# Recognition of Shewanella TonB by a minibinder

The surface covered by the binder, on the energy transducer TonB from Shewanella, took in an exposed strand edge, nearby helices and the loops between them. The starting 94-residue minibinder paired its first strand with that edge and laid its first and fifth helices against the adjoining surface.

Target sequence: MLKQPAMKISASELSRYWLPVSDSYQFEIDESLPAKGYVEARYLIDSEGRVHKVTFTSMTDPQWGEVVREMLAQYQYTPSAYNTKLIPVWVSNEFTLTK

Starting binder: SITGQLSPEETRELLKLNRLAVAALESRDAEGLVRRARRAFDDPDLQGYLAGMIYFVVKGDEDGYRRAKRIIPKMPPWARAHAEAFLEGARADQ

Structure prediction before any mutation:
């Protein structure tokens, strides 16, 4: 839930507000996935550091979109030192994927 | 393999940078914390930023603030947004 309106930011600005808790994530790779994928996604990091409302603005294959959704669902963030207001953010990001 | 995100190494370094920033807000020992920062990073721009930032936050050293701010563009790209936001917040608290 949002405690205040979300700020729209680019991926390069993310560390102003939120830092990833982990550098590894688990997801399953379907054998039918194309060897390479590209996904552009927009998502919300809420005031608890959790990812919601993943929307794809571009993707080379819907299966790669679902891999990214599953990956982002595992993401947890901690606020950066001066994000004391726990400002929620909308992040636009792109992902290049290979099996 | 996924690209467009921070590497695992950059993520660990960024979390380490953030821990030092939090420590500066709680510390009364600028000199000790600067030594800790020098042990934590080999990059002289990260070290210089941290030294200036720590003296500003802990002791109100205005020269430290100006030096830290000047160094930010020289730092690795993964560190810059965090450093800018932190100095802005620390300045506003001053």
């Amino acid at each position: 839930m949002l405690k205040q309106p979300a700020m729209k930011i680019s991926a390069s600005e993310l560390s102003r507000y939120w830092l990833p808790v982990s550098d590894s994530y688990q997801f399953e790779i379907d054998e039918s996935l194309p060897a390479k994928g590209y996904v552009e996604a927009r998502y919300l990091i809420d005031s608890e550091g959790r990812v919601h409302k993943v929307t794809f603005t571009s993707m080379t294959d819907p299966q790669w979109g679902e891999v990214v959704r599953e990956m982002l669902a595992q993401y947890q963030y901690t606020p950066s030192a001066y994000n004391t207001k726990l400002i929620p953010v909308w992040v636009s990001n792109e992902f290049t994927l290979t099996k | 393999s996924i690209t467009g995100q921070l590497s695992p190494e950059e993520t660990r370094e960024l979390l380490k940078l953030n821990r030092l920033a939090v420590a500066a807000l709680e510390s009364r020992d600028a000199e000790g914390l600067v030594r800790r920062a020098r042990r934590a990073f080999d990059d002289p721009d990260l070290q210089g930023y941290l030294a200036g930032m720590i003296y500003f936050v802990v002791k109100g050293d205005e020269d430290g603030y100006r030096r830290a701010k000047r160094i930010i563009p020289k730092m690795p790209p993964w560190a810059r947004a965090h450093a800018e936001a932190f100095l802005e917040g620390a300045r506003a608290d001053q």

All structures and outcomes described here came from computation, and none was measured experimentally. Each round modified the best design so far and was compared with it.

## Round 1: I2S and G89E

Binder Ile2, in the first strand, rested on target Phe27, Met71, Phe95 and Leu97, while Gly89, in helix 5, grazed target Tyr82. The double swap gave a poorer predicted binder, with no reliable placement. Serine probably covered the hydrophobic patch less well, though Glu89 may share the blame.

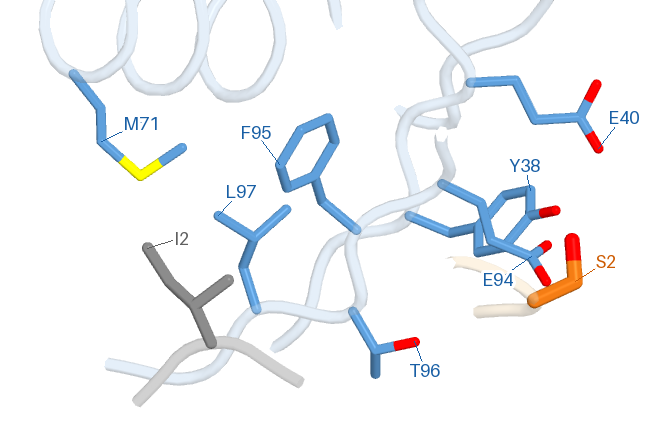
I2S near target Met71, Phe95 and Leu97, with the old side chain gray, the new one orange and target residues blue. These views use one predicted model apiece and draw its polar contacts as dashes; the text goes by what most predictions agree on, which may be fewer bonds.

## Round 2: A81Q

Binder Ala81, in helix 5, lay against target Arg16. With glutamine there, the design was a much poorer predicted binder. Its position on the target became uncertain, perhaps because the longer side chain lacked room.

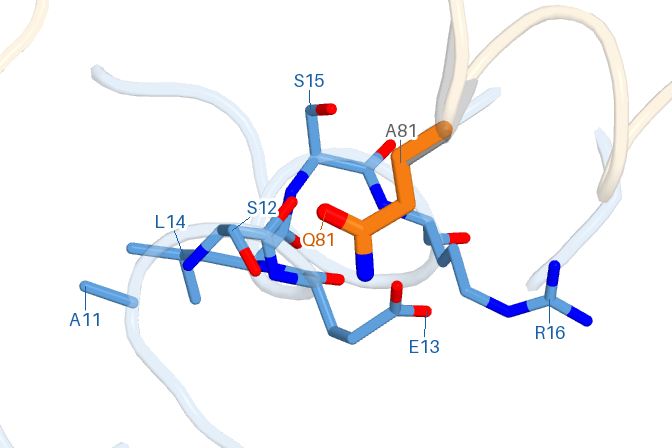
A81Q on the earlier pose, beside target Glu13 and Arg16.

## Round 3: R12I

Binder Arg12, in helix 1, formed a salt bridge with Asp23 in a target loop. Isoleucine made a poorer predicted binder. No dependable complex emerged, plausibly because a hydrocarbon cannot pair with a carboxylate.

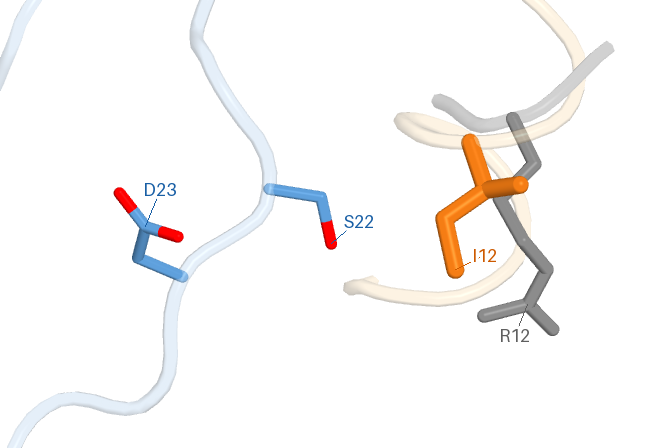
R12I beside target Ser22 and Asp23.

## Round 4: R12K and A81Q

These swaps replaced the binder's partners for target Asp23 and Arg16, respectively. The result was a poorer predicted binder, without a settled pose. Lysine retained the positive charge, but why the pair lost less than A81Q alone was unclear.

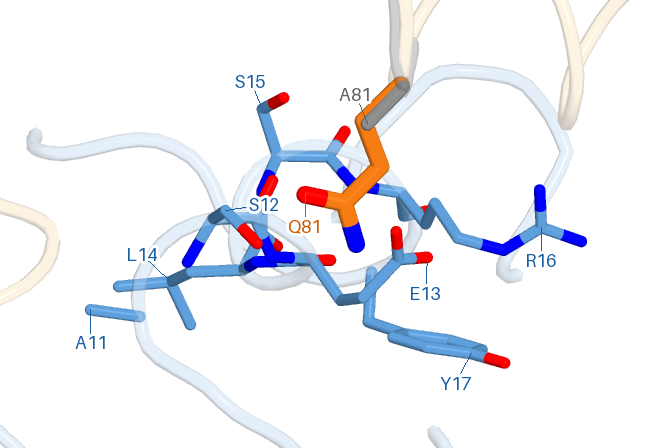
A81Q on the earlier pose, near target Ser15, Arg16 and Tyr17.

## Round 5: N18H and L25R

In binder helix 1, Asn18 touched target Leu19 and Ala81, hydrogen-bonding to the latter's backbone, and Leu25 leaned on target Tyr82. Together the swaps produced a much better predicted binder, and both were carried forward.

His18 stayed against target Leu19, while Arg25 took over bonding to the target Ala81 backbone and still met Tyr82. Arginine's long stem and polar tip may suit this loop, although neither swap was tried alone. Elsewhere, binder Gln5 shifted from target Phe95 to Ala11, and binder Pro8 and Leu15 loosened their contacts.

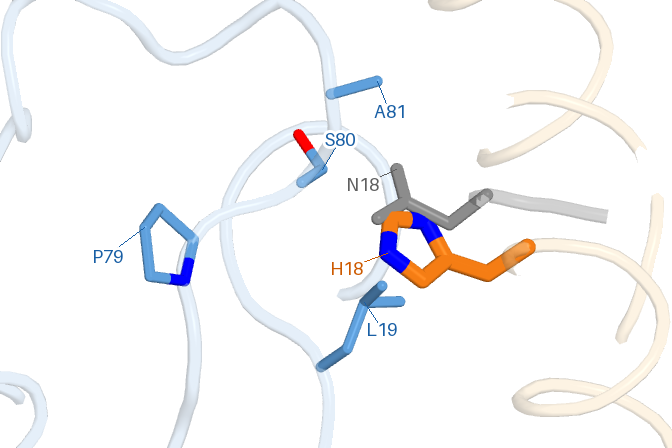
N18H with target Leu19, Pro79, Ser80 and Ala81.

## Round 6: R12A and F86Y

Binder Arg12 paired with target Asp23, and Phe86, in helix 5, sat against target Ala81 and Tyr82. This variant was a poorer predicted binder. Tyr86 kept the same neighbors, whereas Ala12 had no lasting contact, making the missing salt bridge the likelier cause.

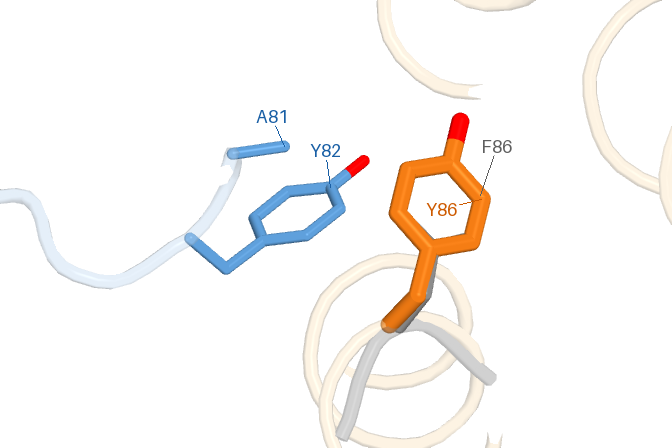
F86Y beside target Ala81 and Tyr82.

## Round 7: R12N and L15Y

Binder Arg12 was again replaced, along with Leu15, which brushed target Leu19, Pro20 and Val21 from helix 1. A much poorer predicted binder resulted, and it could not be placed reliably. Asparagine lacks the charge to complement target Asp23, and tyrosine may have added crowding.

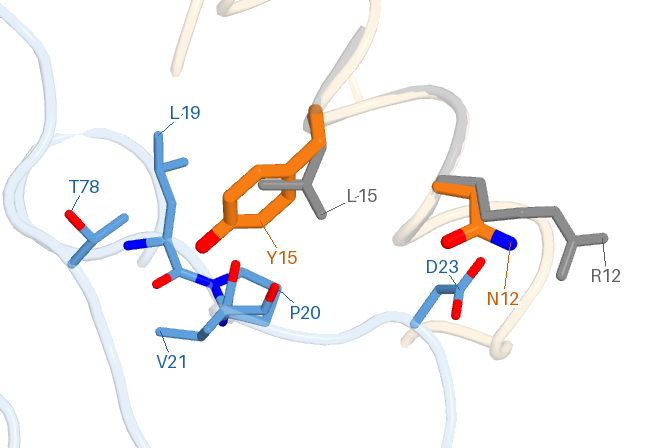
L15Y and R12N on the earlier pose, near target Leu19, Pro20, Val21 and Asp23.

## Round 8: I2M and A85Q

Binder Ile2 occupied the patch around target Met71 and Phe95, and Ala85, in helix 5, touched target Arg16. The pair made a much poorer predicted binder, with an unresolved pose. Methionine gives up the branching that favors strands, and glutamine adds bulk at a close contact, so either could have been responsible.

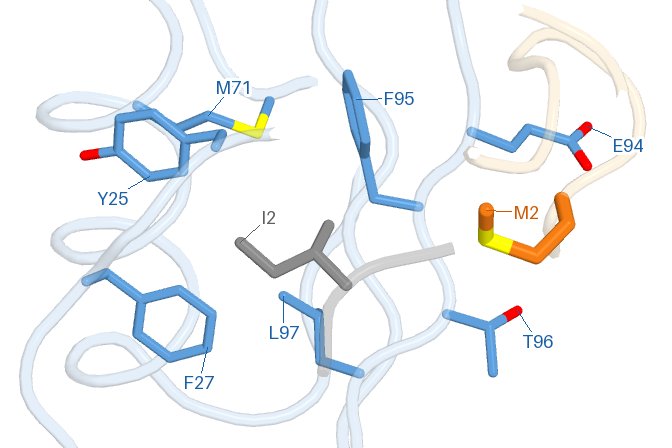
I2M on the earlier pose, among target Phe27, Met71, Phe95 and Leu97.

## Round 9: Q5M

Binder Gln5, in the loop after the first strand, rested on target Ala11. Methionine yielded a much better predicted binder and was retained.

Met5 settled against target Met71, Leu72, Tyr75 and Phe95, where a flexible, nonpolar side chain probably fitted better than an amide. Nearby, binder Thr3 gained a hydrogen bond to the target Thr96 backbone, and the Gly4 backbone bonded to target Asn93, although binder Ile2 lost touch with target Phe27.

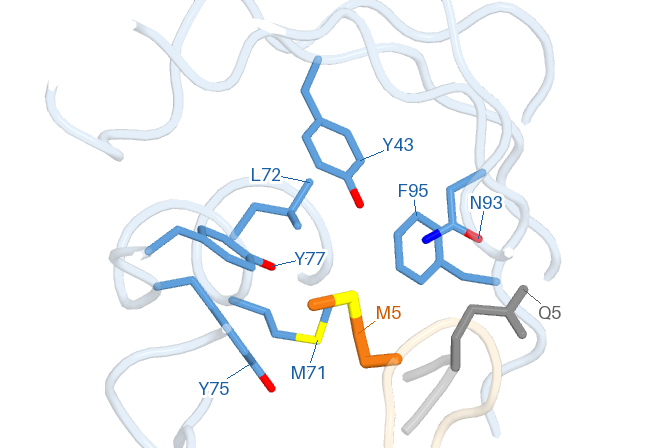
Q5M, with the old binder laid onto the new pose, among target Met71, Leu72, Tyr75 and Phe95.

## Round 10: G4F and G89Y

Binder Gly4 bonded through its loop backbone to target Asn93, and Gly89 skimmed target Tyr82. Aromatic rings at both positions gave a much poorer predicted binder. No credible pose remained, suggesting that at least one site needed glycine's small size or backbone freedom.

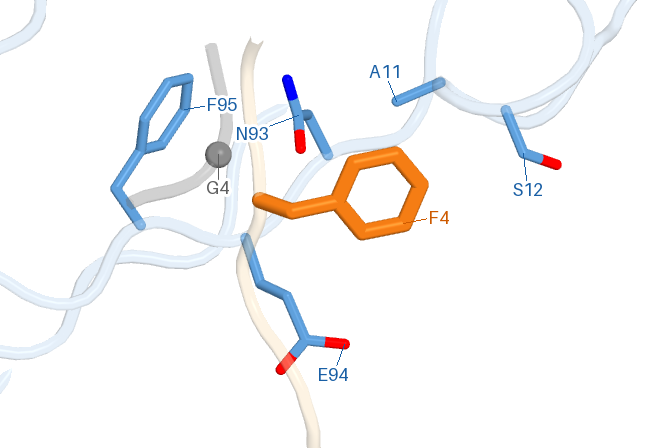
G4F on the earlier pose, near target Asn93, Glu94 and Phe95.

## Round 11: P8A

Binder Pro8, early in helix 1, only just reached target Asp23. The alanine variant was an equivalent predicted binder and was not adopted. Ala8 lay against that aspartate, apparently adding little.

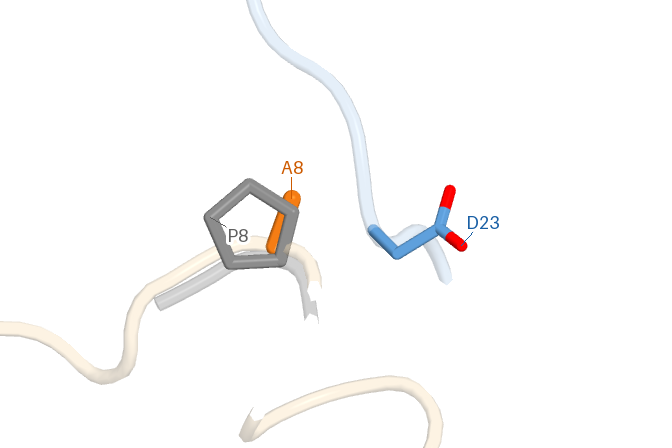
P8A beside target Asp23.

## Round 12: P8H

Histidine next replaced binder Pro8 at the same glancing contact. It made neither a better nor a poorer predicted binder, and proline stayed. His8 touched and hydrogen-bonded to target Asp23, but binder Arg12 lost its packing there, so the changes may have cancelled.

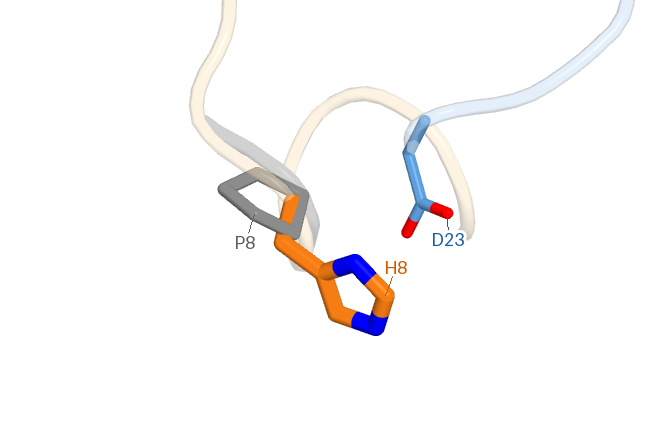
P8H beside target Asp23.

## Round 13: L14Q and L15E

In helix 1, binder Leu14 covered target Ser15 and Leu19, while Leu15 lightly met target Leu19, Pro20 and Val21. The polar replacements made a much poorer predicted binder, with no clear docking position. They probably removed nonpolar cover from this stretch, and Glu15 may have been repelled by target Asp23.

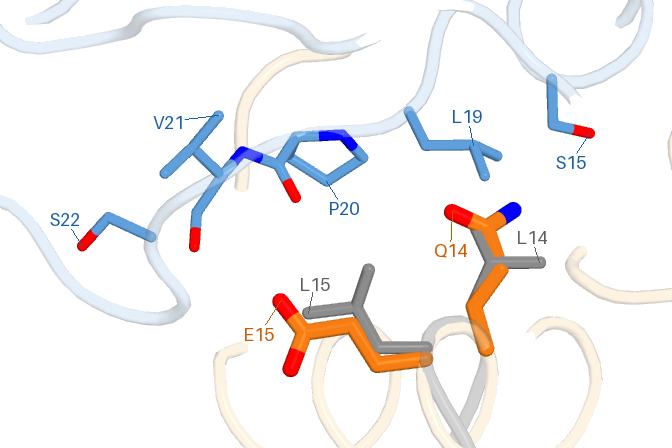
L14Q and L15E on the earlier pose, near target Ser15, Leu19, Pro20 and Val21.

## Round 14: H18W and A81W

Binder His18 now contacted target Leu19 and Ala81, and the binder's own Ala81 touched target Glu13. With tryptophan at both sites, the design was a much poorer predicted binder. The complex was ill defined. Crowding seemed likely, in keeping with the earlier glutamine at binder position 81.

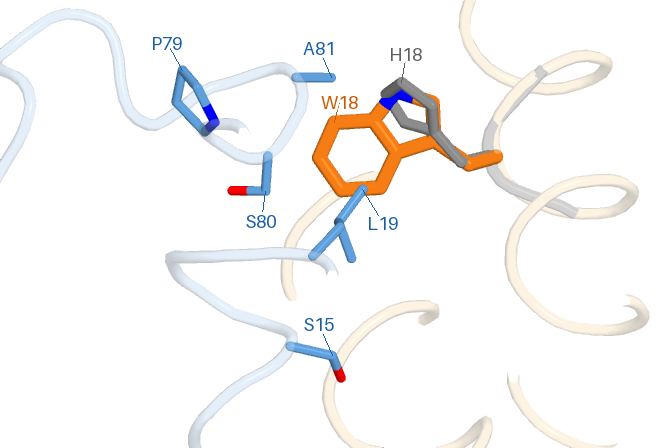
H18W on the earlier pose, beside target Leu19, Pro79, Ser80 and Ala81.

## Round 15: H82Q and E88Q

In helix 5, binder His82 lay on target Leu19 and made a backbone hydrogen bond with target Ser15, while Glu88 formed a salt bridge with target Arg16. The glutamines gave a much poorer predicted binder, whose placement was doubtful. Losing the ring, the charge or both could explain this.

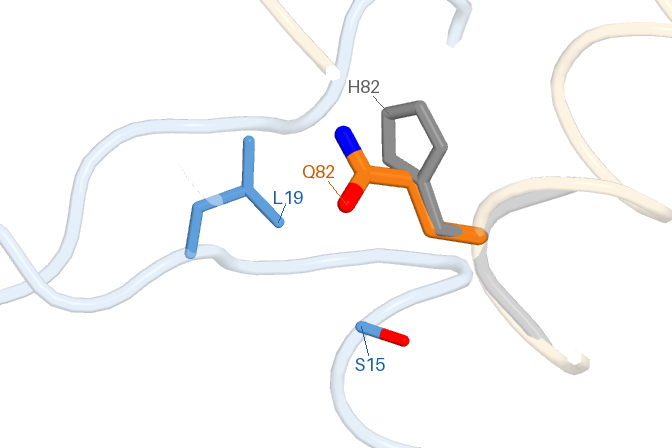
H82Q on the earlier pose, near target Ser15 and Leu19.

## Round 16: M5F

Binder Met5 nestled against target Met71, Leu72, Tyr75 and Phe95. Phenylalanine gave a comparable predicted binder, so methionine remained. Phe5 met the same residues, though binder Ile2 lost contact with target Phe95. The site appeared to accept either hydrophobic shape.

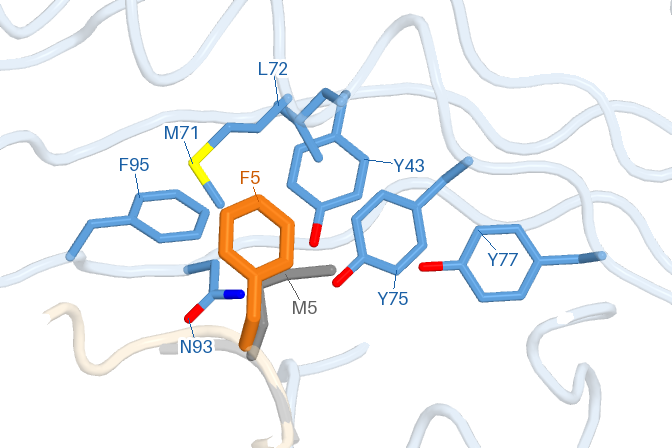
M5F among target Met71, Leu72, Tyr75 and Phe95.

## The resulting design

The best design overall came from round 9 and carried Q5M, N18H and L25R. It was a much better predicted binder than the starting design, with a confidently modelled interface.

Final binder: SITGMLSPEETRELLKLHRLAVAARESRDAEGLVRRARRAFDDPDLQGYLAGMIYFVVKGDEDGYRRAKRIIPKMPPWARAHAEAFLEGARADQ

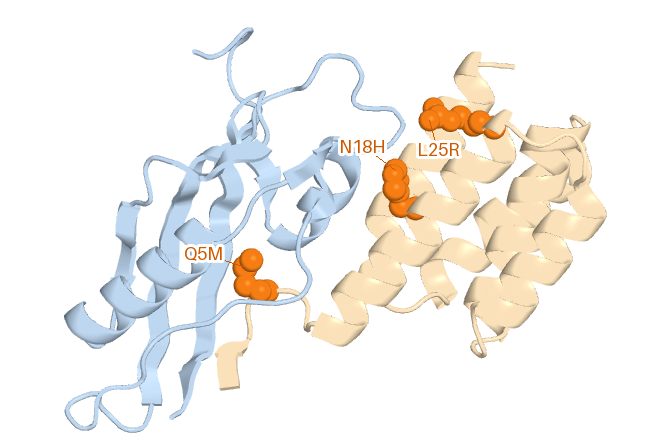
The final complex, with the target pale blue, the binder pale orange and the side chains changed from the start as orange spheres.

## What this target asks of a binder

The predictions favored a binder strand paired with target Thr96 and Thr98, with hydrophobic side chains beside it. The clearest preference was for methionine or phenylalanine at binder position 5, against target Met71, Leu72, Tyr75 and Phe95. Binder Ile2 covered the adjoining patch.

Along helix 1, they favored Arg12 opposite target Asp23, Leu14 over target Leu19, and the combination of His18 and Arg25 at the loop bearing target Ala81 and Tyr82. Position 8 was permissive. In helix 5, the modelled interface placed binder Glu84 and Glu88 against target Arg16, His82 on target Leu19, and Phe86, Ala90 and Asp93 around target Tyr82, although none was tested singly.

The predictions argued against enlarging binder Ala81 or removing the charge at position 12. Less certainly, because the swaps came in pairs, they also disfavored replacing Ile2, adding bulk at Gly4, Ala85 or Gly89, and making Leu14 and Leu15 polar.